Side-chain substitutions in a minibinder against a HEAT repeat protein

The target was a HEAT repeat domain-containing protein from Eubacteriales, possibly just one domain of it. The site was a mostly helical surface combining lysines, other polar residues and exposed hydrophobic side chains.

Target sequence: MGVSLKKIEKWEQKRKEKKLLSVLLNNGNDEIRIHAIRALASFDSLDVINSLVNLLRDRNPEIRLAAVETLGKIGSGKAVEFVKFMVEKESDEKVKEAAKNALAAIKEKAKQEESA

Starting binder, 94 residues: NDDDDDDDEEELLLDLKLLAIYYANMVIQKLIIAKMNGGDDEEVDEEIAEEHGAEFIAEVRKNFIVTEDILDDAVDDLQDFIDGIKAYVAAFGQ

Folding the sequences together gives this model.
Amino acid sequence: MGVSLKKIEKWEQKRKEKKLLSVLLNNGNDEIRIHAIRALASFDSLDVINSLVNLLRDRNPEIRLAAVETLGKIGSGKAVEFVKFMVEKESDEKVKEAAKNALAAIKEKAKQEESA
Amino acid sequence: NDDDDDDDEEELLLDLKLLAIYYANMVIQKLIIAKMNGGDDEEVDEEIAEEHGAEFIAEVRKNFIVTEDILDDAVDDLQDFIDGIKAYVAAFGQ
């Protein structure tokens, strides 16, 4: 049985974190995986952060792009070193620019949390 | 149906993959920090791989009630994954 975009939307609405993570790790369709990556932007568990960090090393630049953008939206400081490394070493210019933007967003959120 | 019996075994395998990813990221983070600080890559790589490999096996056995086959598969996948990561990081040392 295949995973549809409607199932991803349903799992996001119902906060089914492990269903979405299973798509990232086990689904062979990168377009479906990208939708699951983006659906995880409102989650901030260690499993989510670690899975997205792992995808920063994916062969497909579209997957790397979605993962780094989603990490920037989450804003977890746990991703800082990985995103810094990505900024230095990423060969795809679109992904590199997204990594720079994500790094800035993560650092800005960290400042706001310290000041609060 | 999304809630059937297969979910329990499938969820356990997912949990093992997530644990493997967690430990791989810990190793990668230590390698990145060592590279940025000018550390001896070969010595740091050997220490990280030895420590996390043994500790991973102990943590898996402690934290999961699983069959030995599932544990062996997860450990093999992690070791291959760690080896690939070390090769990836070493390529950026050039």
């Amino acid at each position: 049985m295949g995973v549809s975009l409607k199932k991803i939307e349903k799992w996001e609405q119902k906060r089914k974190e492990k269903k979405l993570l299973s798509v990232l790790l086990n689904n062979g369709n990168d377009e479906i995986r990208i939708h699951a990556i983006r659906a995880l932007a409102s989650f901030d568990s260690l499993d989510v952060i670690n899975s997205l960090v792992n995808l920063l090393r994916d062969r497909n630049p579209e997957i790397r792009l979605a993962a780094v953008e989603t990490l920037g939206k989450i804003g977890s400081g746990k991703a800082v070193e990985f995103v810094k490394f990505m900024v230095e070493k990423e060969s795809d210019e679109k992904v590199k620019e997204a990594a720079k933007n994500a790094l800035a967003a993560i650092k800005e959120k960290a400042k706001q949390e310290e000041s609060a | 149906n999304d809630d059937d019996d297969d979910d329990d075994e499938e969820e356990l395998l997912l949990d093992l993959k997530l644990l493997a990813i967690y430990y791989a990221n810990m190793v990668i983070q230590k390698l990145i920090i060592a590279k940025m600080n000018g550390g001896d890559d070969e010595e740091v790589d050997e220490e990280i791989a030895e420590e996390h490999g043994a500790e991973f096996i102990a943590e898996v056995r402690k934290n999961f009630i699983v069959t030995e086959d599932i544990l062996d598969d997860a450990v093999d996948d992690l070791q291959d994954f760690i080896d690939g990561i070390k090769a990836y990081v070493a390529a950026f040392g050039q």

The starting binder lay against the site mainly through its first helix, reaching from target K18 at one end to target F82 and F85 at the other. All structures and binding outcomes here were computed rather than measured. Each variant was made from the running best and compared with it.

1. N25S was predicted to make the binder bind far worse. In the first helix, binder N25 had hydrogen-bonded to target R57 and to the side chain and backbone of N50, while resting against V53 and F82. Serine gave no reliable pose, perhaps because it is too short to reach those partners.

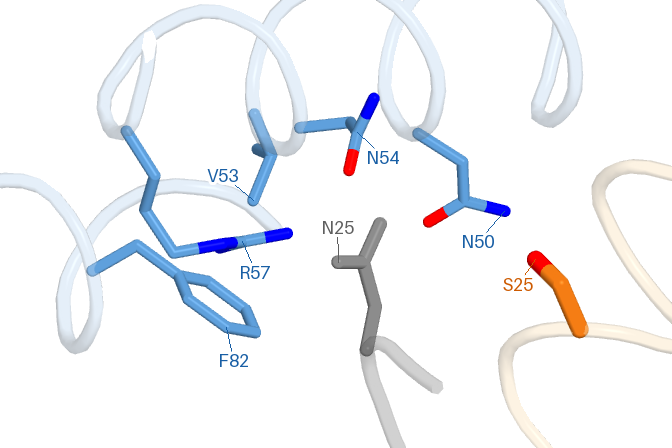
N25S overlaid on the earlier pose, with the old side chain gray, the new one orange and target N50, V53, N54, R57 and F82 blue. In every panel, a dashed line is a polar contact in that particular model; the discussion ignores those that don't recur across predictions.

2. With N25V, modelled recognition of the target deteriorated sharply. The binder could not be placed with confidence. Valine branches close to the backbone and its side chain cannot hydrogen-bond, so it probably could not replace the amide's links to target N50 and R57.

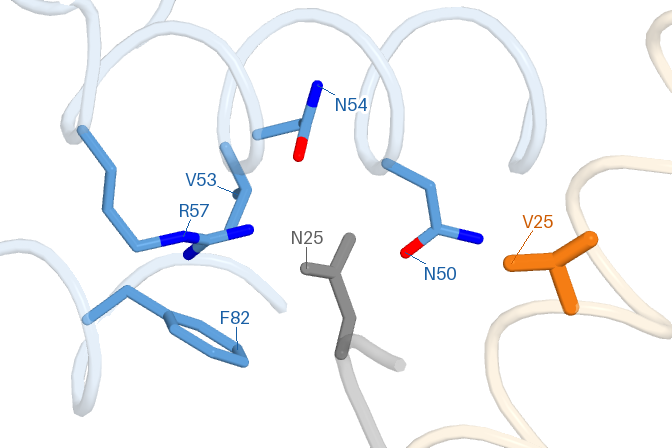
N25V overlaid on the earlier pose beside target N50, V53, R57 and F82.

3. Q29E rendered the binder more potent in the prediction and entered the running best. On the first helix, glutamine had touched target F82, and glutamate lay against both F82 and E81. The broader packing may have helped, although charge does not explain a gain beside another acidic residue.

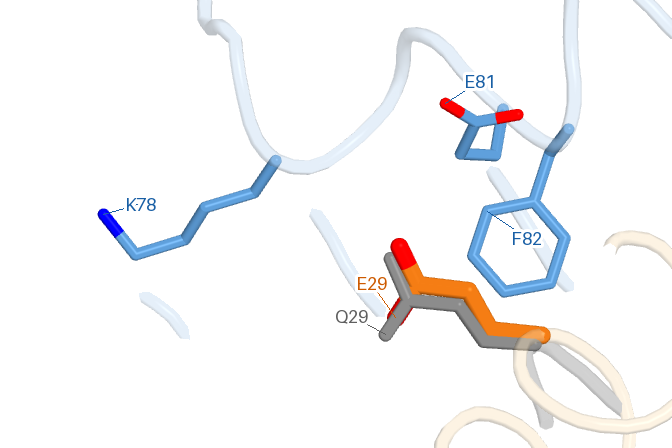
Q29E with target K78, E81 and F82.

4. The N25F substitution greatly reduced predicted affinity. It removed the amide that bonded to target N50 and R57, and no dependable pose emerged. An aromatic ring might seem a good partner for target F82, but it apparently could not make up for the polar contacts.

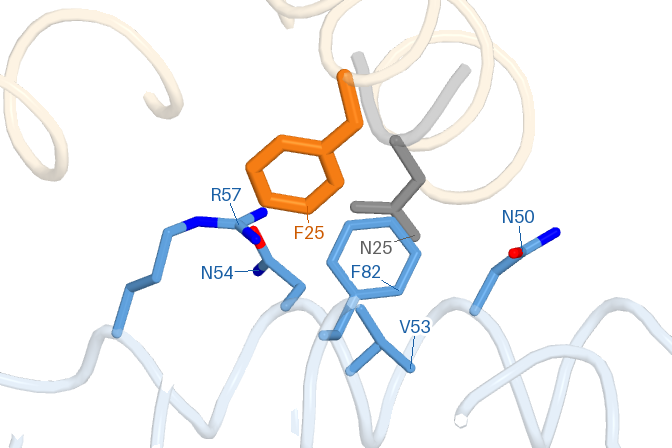
N25F superimposed on the earlier pose near target N50, R57 and F82.

5. With N25L, the binder was expected to bind far worse. Its placement was again uncertain. Leucine roughly resembles asparagine in shape but is nonpolar, which suggested that filling the space beside target N50 and R57 was insufficient without hydrogen bonds.

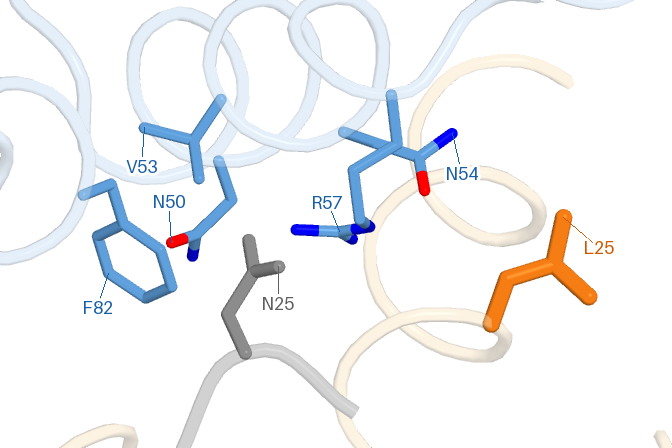
N25L superimposed on the earlier pose near target N50, V53 and R57.

6. After L18Y, computed recognition deteriorated severely. Binder L18, in the first helix, had nestled against target L21, L25 and D47. Tyrosine yielded no trustworthy pose, plausibly because its larger, rigid ring did not fit there.

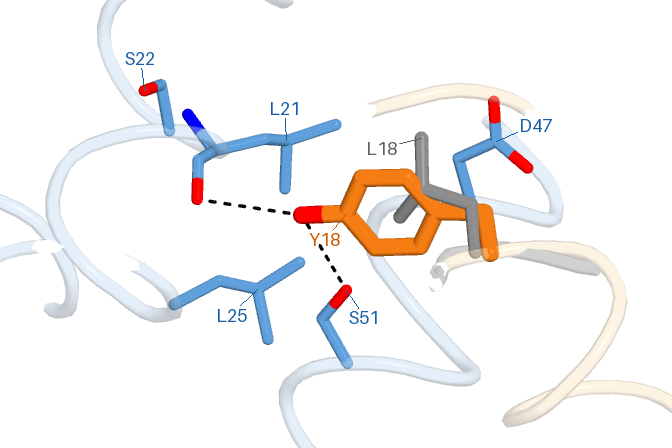
L18Y with target L21, S22, L25, D47 and S51.

7. L14I left the binder about as potent in the model and was not kept. Both isomers at this first-helix position leaned on target K18 and S22. Binder I21 lost its contact with target L25, at no evident cost.

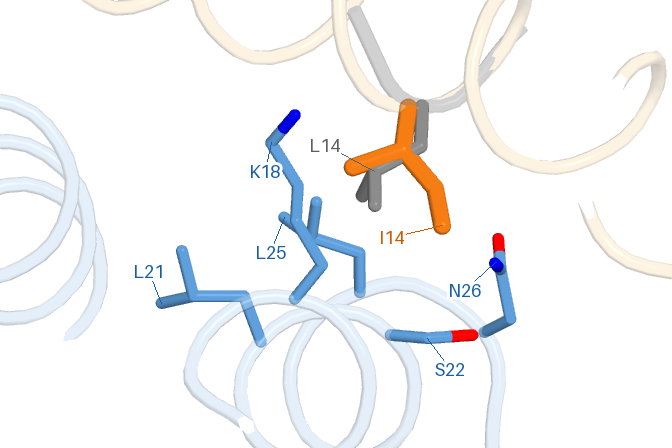
L14I with target K18, L21, S22, L25 and N26.

8. The D6L substitution enhanced predicted affinity and was carried forward. Aspartate in the binder's N-terminal loop had lacked a stable partner, whereas leucine settled against target K18 and K19, probably using their hydrocarbon stems. Binder D3 also gained a backbone hydrogen bond to target K19, and binder D4 a salt bridge to target K10 and a hydrogen bond to W11. Leucine may thus have anchored the loop.

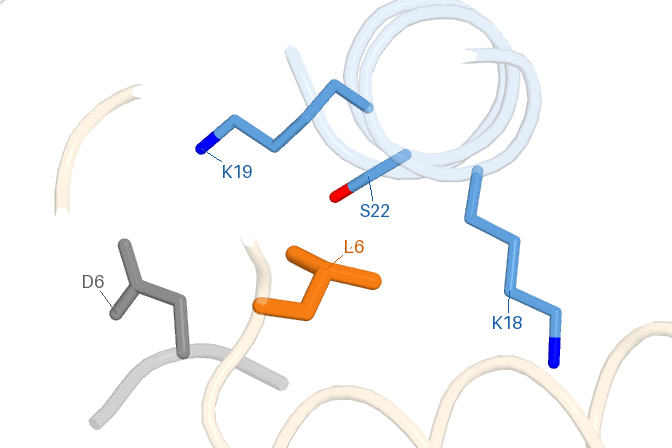
D6L with target K18, K19 and S22, the old binder overlaid on the new pose.

9. With E68Q, the binder was predicted to bind about equally well. Glutamate in the third helix had only grazed target R59, and glutamine made no lasting contact. The charge seemed to contribute little, and the running best stood.

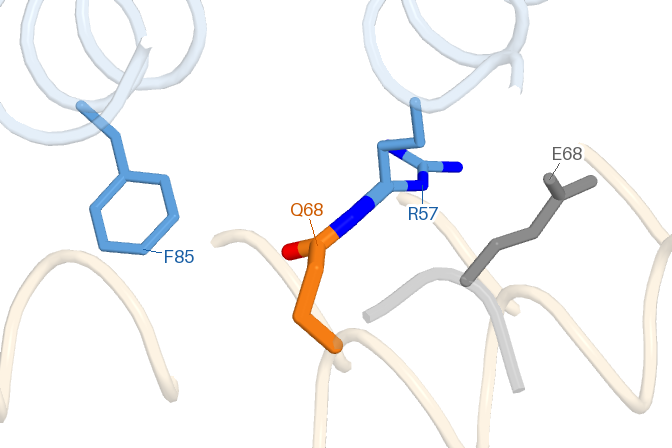
E68Q with target R57 and F85, the old binder overlaid on the new pose.

10. When N25F was tried again, now alongside D6L, modelled recognition deteriorated steeply. In this running best, binder N25 had shown just a hydrogen bond to the target N50 backbone and contact with F82. Even so, phenylalanine left no convincing pose, so the added loop contacts apparently could not compensate.

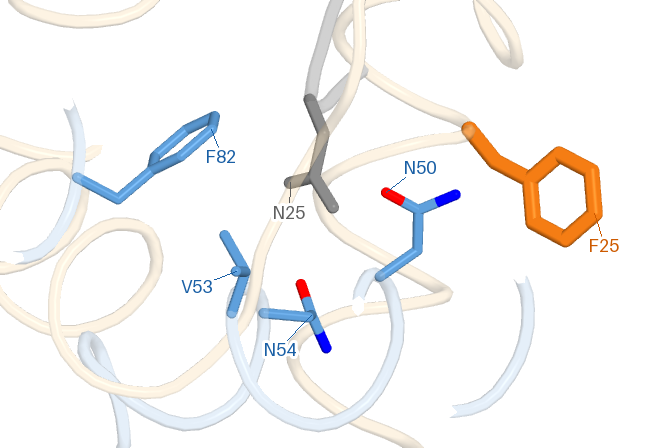
N25F placed on the earlier pose beside target N50, V53, N54 and F82.

11. E11W rendered the binder less potent in the prediction. Near the start of the first helix, glutamate had both lain against target K18 and formed a salt bridge with it, while tryptophan kept only the packing. Losing the charge pair was a likely cause, but the loop also rearranged. Binder D3 and D4 lost their bonds to target K19, K10 and W11, while binder D2 and D5 paired with target K19, and D4 with target K7.

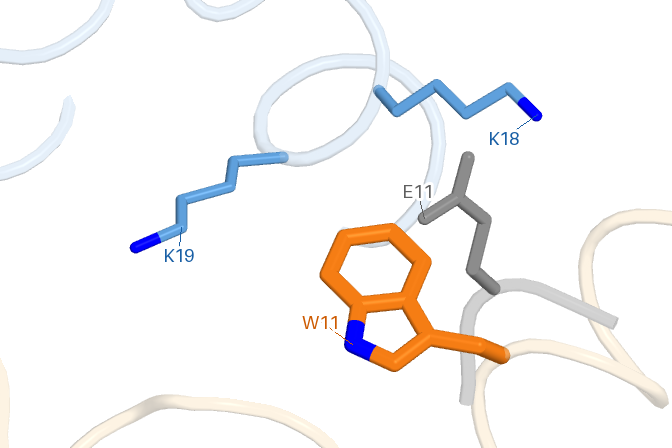
E11W with target K18 and K19.

12. The L71V substitution was roughly neutral for computed affinity and was not retained. Leucine in the third helix had only brushed target N54, and the shorter valine had no consistent partner, so there was probably little to lose.

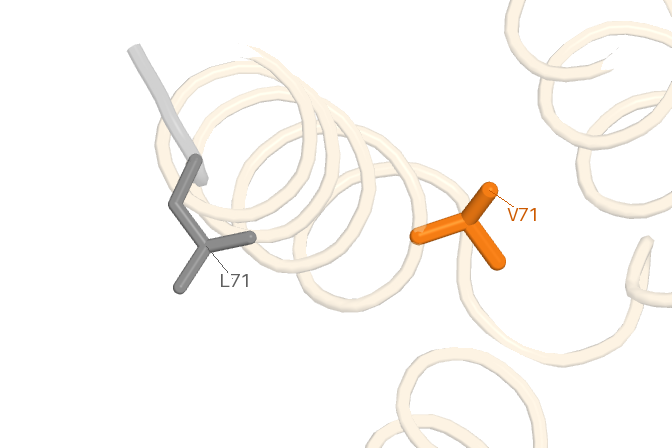
L71V, the old binder overlaid on the new pose, with no target residue close enough to draw.

13. With G53M, the binder was predicted to bind far better, giving a new running best. Neither residue at this second-helix position made sustained contact with the target. Elsewhere, binder I85 gained contact with target R57, and binder Y88 with target F85 and K89. Binder I32, I33 and M36 lost contact with target F82, E81 and F85, respectively. Methionine favors helices more than glycine does and may have steadied the fold, but the contacts alone do not explain so large a gain.

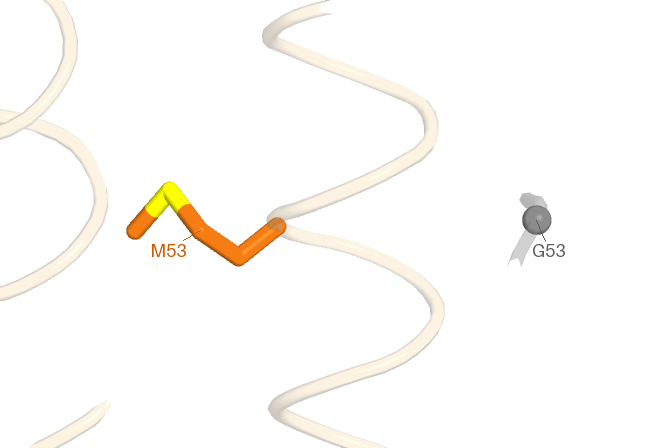
G53M, the old binder overlaid on the new pose, with no target residue close enough to draw.

14. After A91F, predicted recognition continued essentially unaltered, and alanine stayed. At the end of the third helix, a glancing contact with target K89 gave way to one with S91, so the ring apparently found little to grip. Binder N25 gained a hydrogen bond to target R57, while binder D4 lost its packing against target W11.

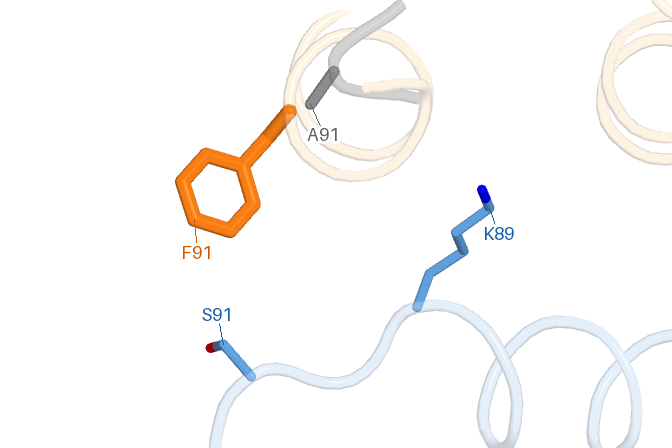
A91F with target K89 and S91.

15. D3Y made the binder neither clearly more nor less potent in the model and was not adopted. This loop residue lost its salt bridges to target K7 and K10 but kept its backbone hydrogen bond to K19. Exposed charge pairs on a flexible loop often contribute little, which may explain the tolerance.

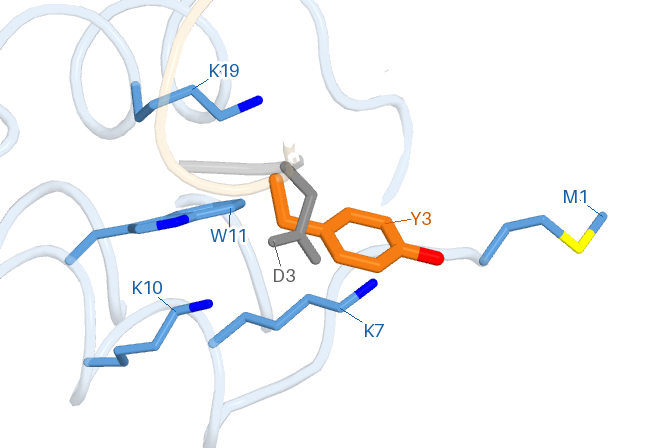
D3Y with target M1, K7, K10, W11 and K19.

16. The L18V substitution was about neutral for predicted affinity, so leucine remained. Valine still touched target D47 but no longer reached L21 or L25, and binder N25 gained a hydrogen bond to target N50. Taken with L18Y, this suggested that the position tolerated a smaller aliphatic side chain much better than a bulky aromatic one.

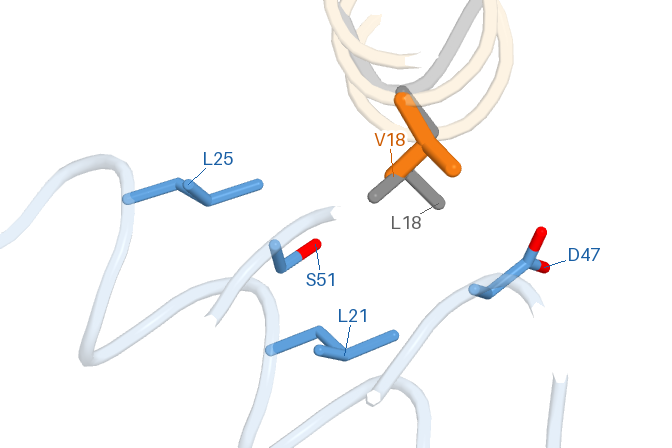
L18V with target L21, L25, D47 and S51.

17. With F92A, the binder was expected to bind about equally well, and the running best was unchanged. In the C-terminal loop, phenylalanine had rested on target F85, E88 and K89. Alanine kept F85 and K89 and added a backbone hydrogen bond to K89, possibly offsetting the lost ring.

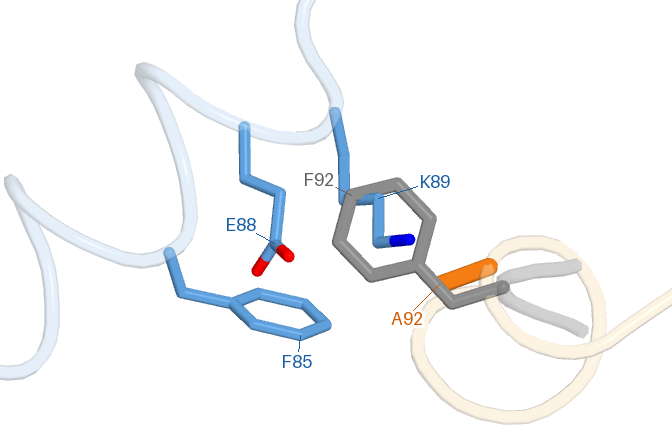
F92A with target F85, E88 and K89.

18. After I85G, computed recognition improved, and the substitution was kept. Isoleucine in the third helix had pressed against target R57, which glycine scarcely reached. Binder N25 regained hydrogen bonds to target N50 and R57, and binder E29 regained contact with target E81. Removing bulk may have let R57 and the first helix settle together more favorably.

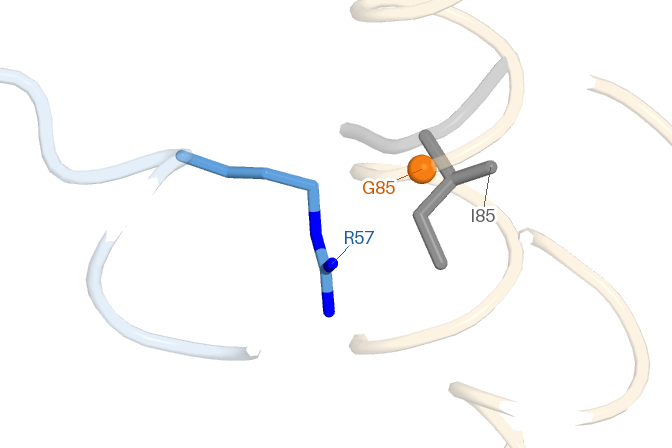
I85G with target R57.

The best design overall carried D6L, Q29E, G53M and I85G. It had a confidently modelled interface and was predicted to bind far better than the start.

Final sequence: NDDDDLDDEEELLLDLKLLAIYYANMVIEKLIIAKMNGGDDEEVDEEIAEEHMAEFIAEVRKNFIVTEDILDDAVDDLQDFIDGGKAYVAAFGQ

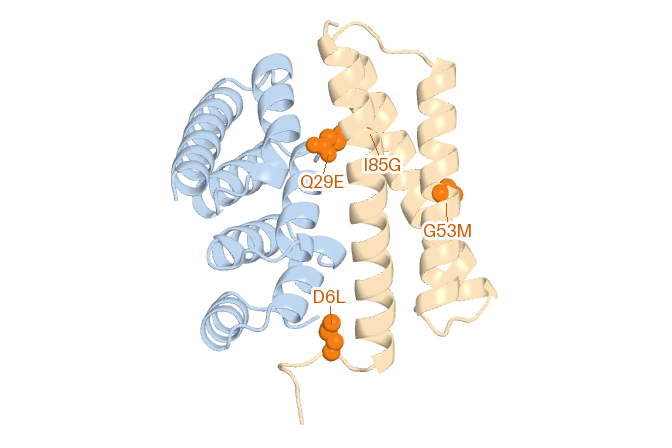
The final complex, with the target pale blue, the binder pale orange and side chains that differ from the start as orange spheres.

For this target, the predictions favored an interface carried by the binder's first helix, with asparagine at position 25 bonding to target N50 and R57. They also favored glutamate at binder 11 opposite target K18, leucine or valine at binder 18, and glutamate at binder 29 against target E81 and F82. Leucine and isoleucine served about equally at binder 14. Beyond that helix, they preferred leucine at binder 6 against target K18 and K19, along with methionine at binder 53 and glycine at binder 85, both probably acting indirectly.

The choices to avoid, by the same predictions, were serine, valine, leucine or phenylalanine at binder 25, tyrosine at 18 and, less severely, tryptophan at 11. Binder positions 3, 68, 71, 91 and 92 made little predicted difference, although each was tested with only one substitution.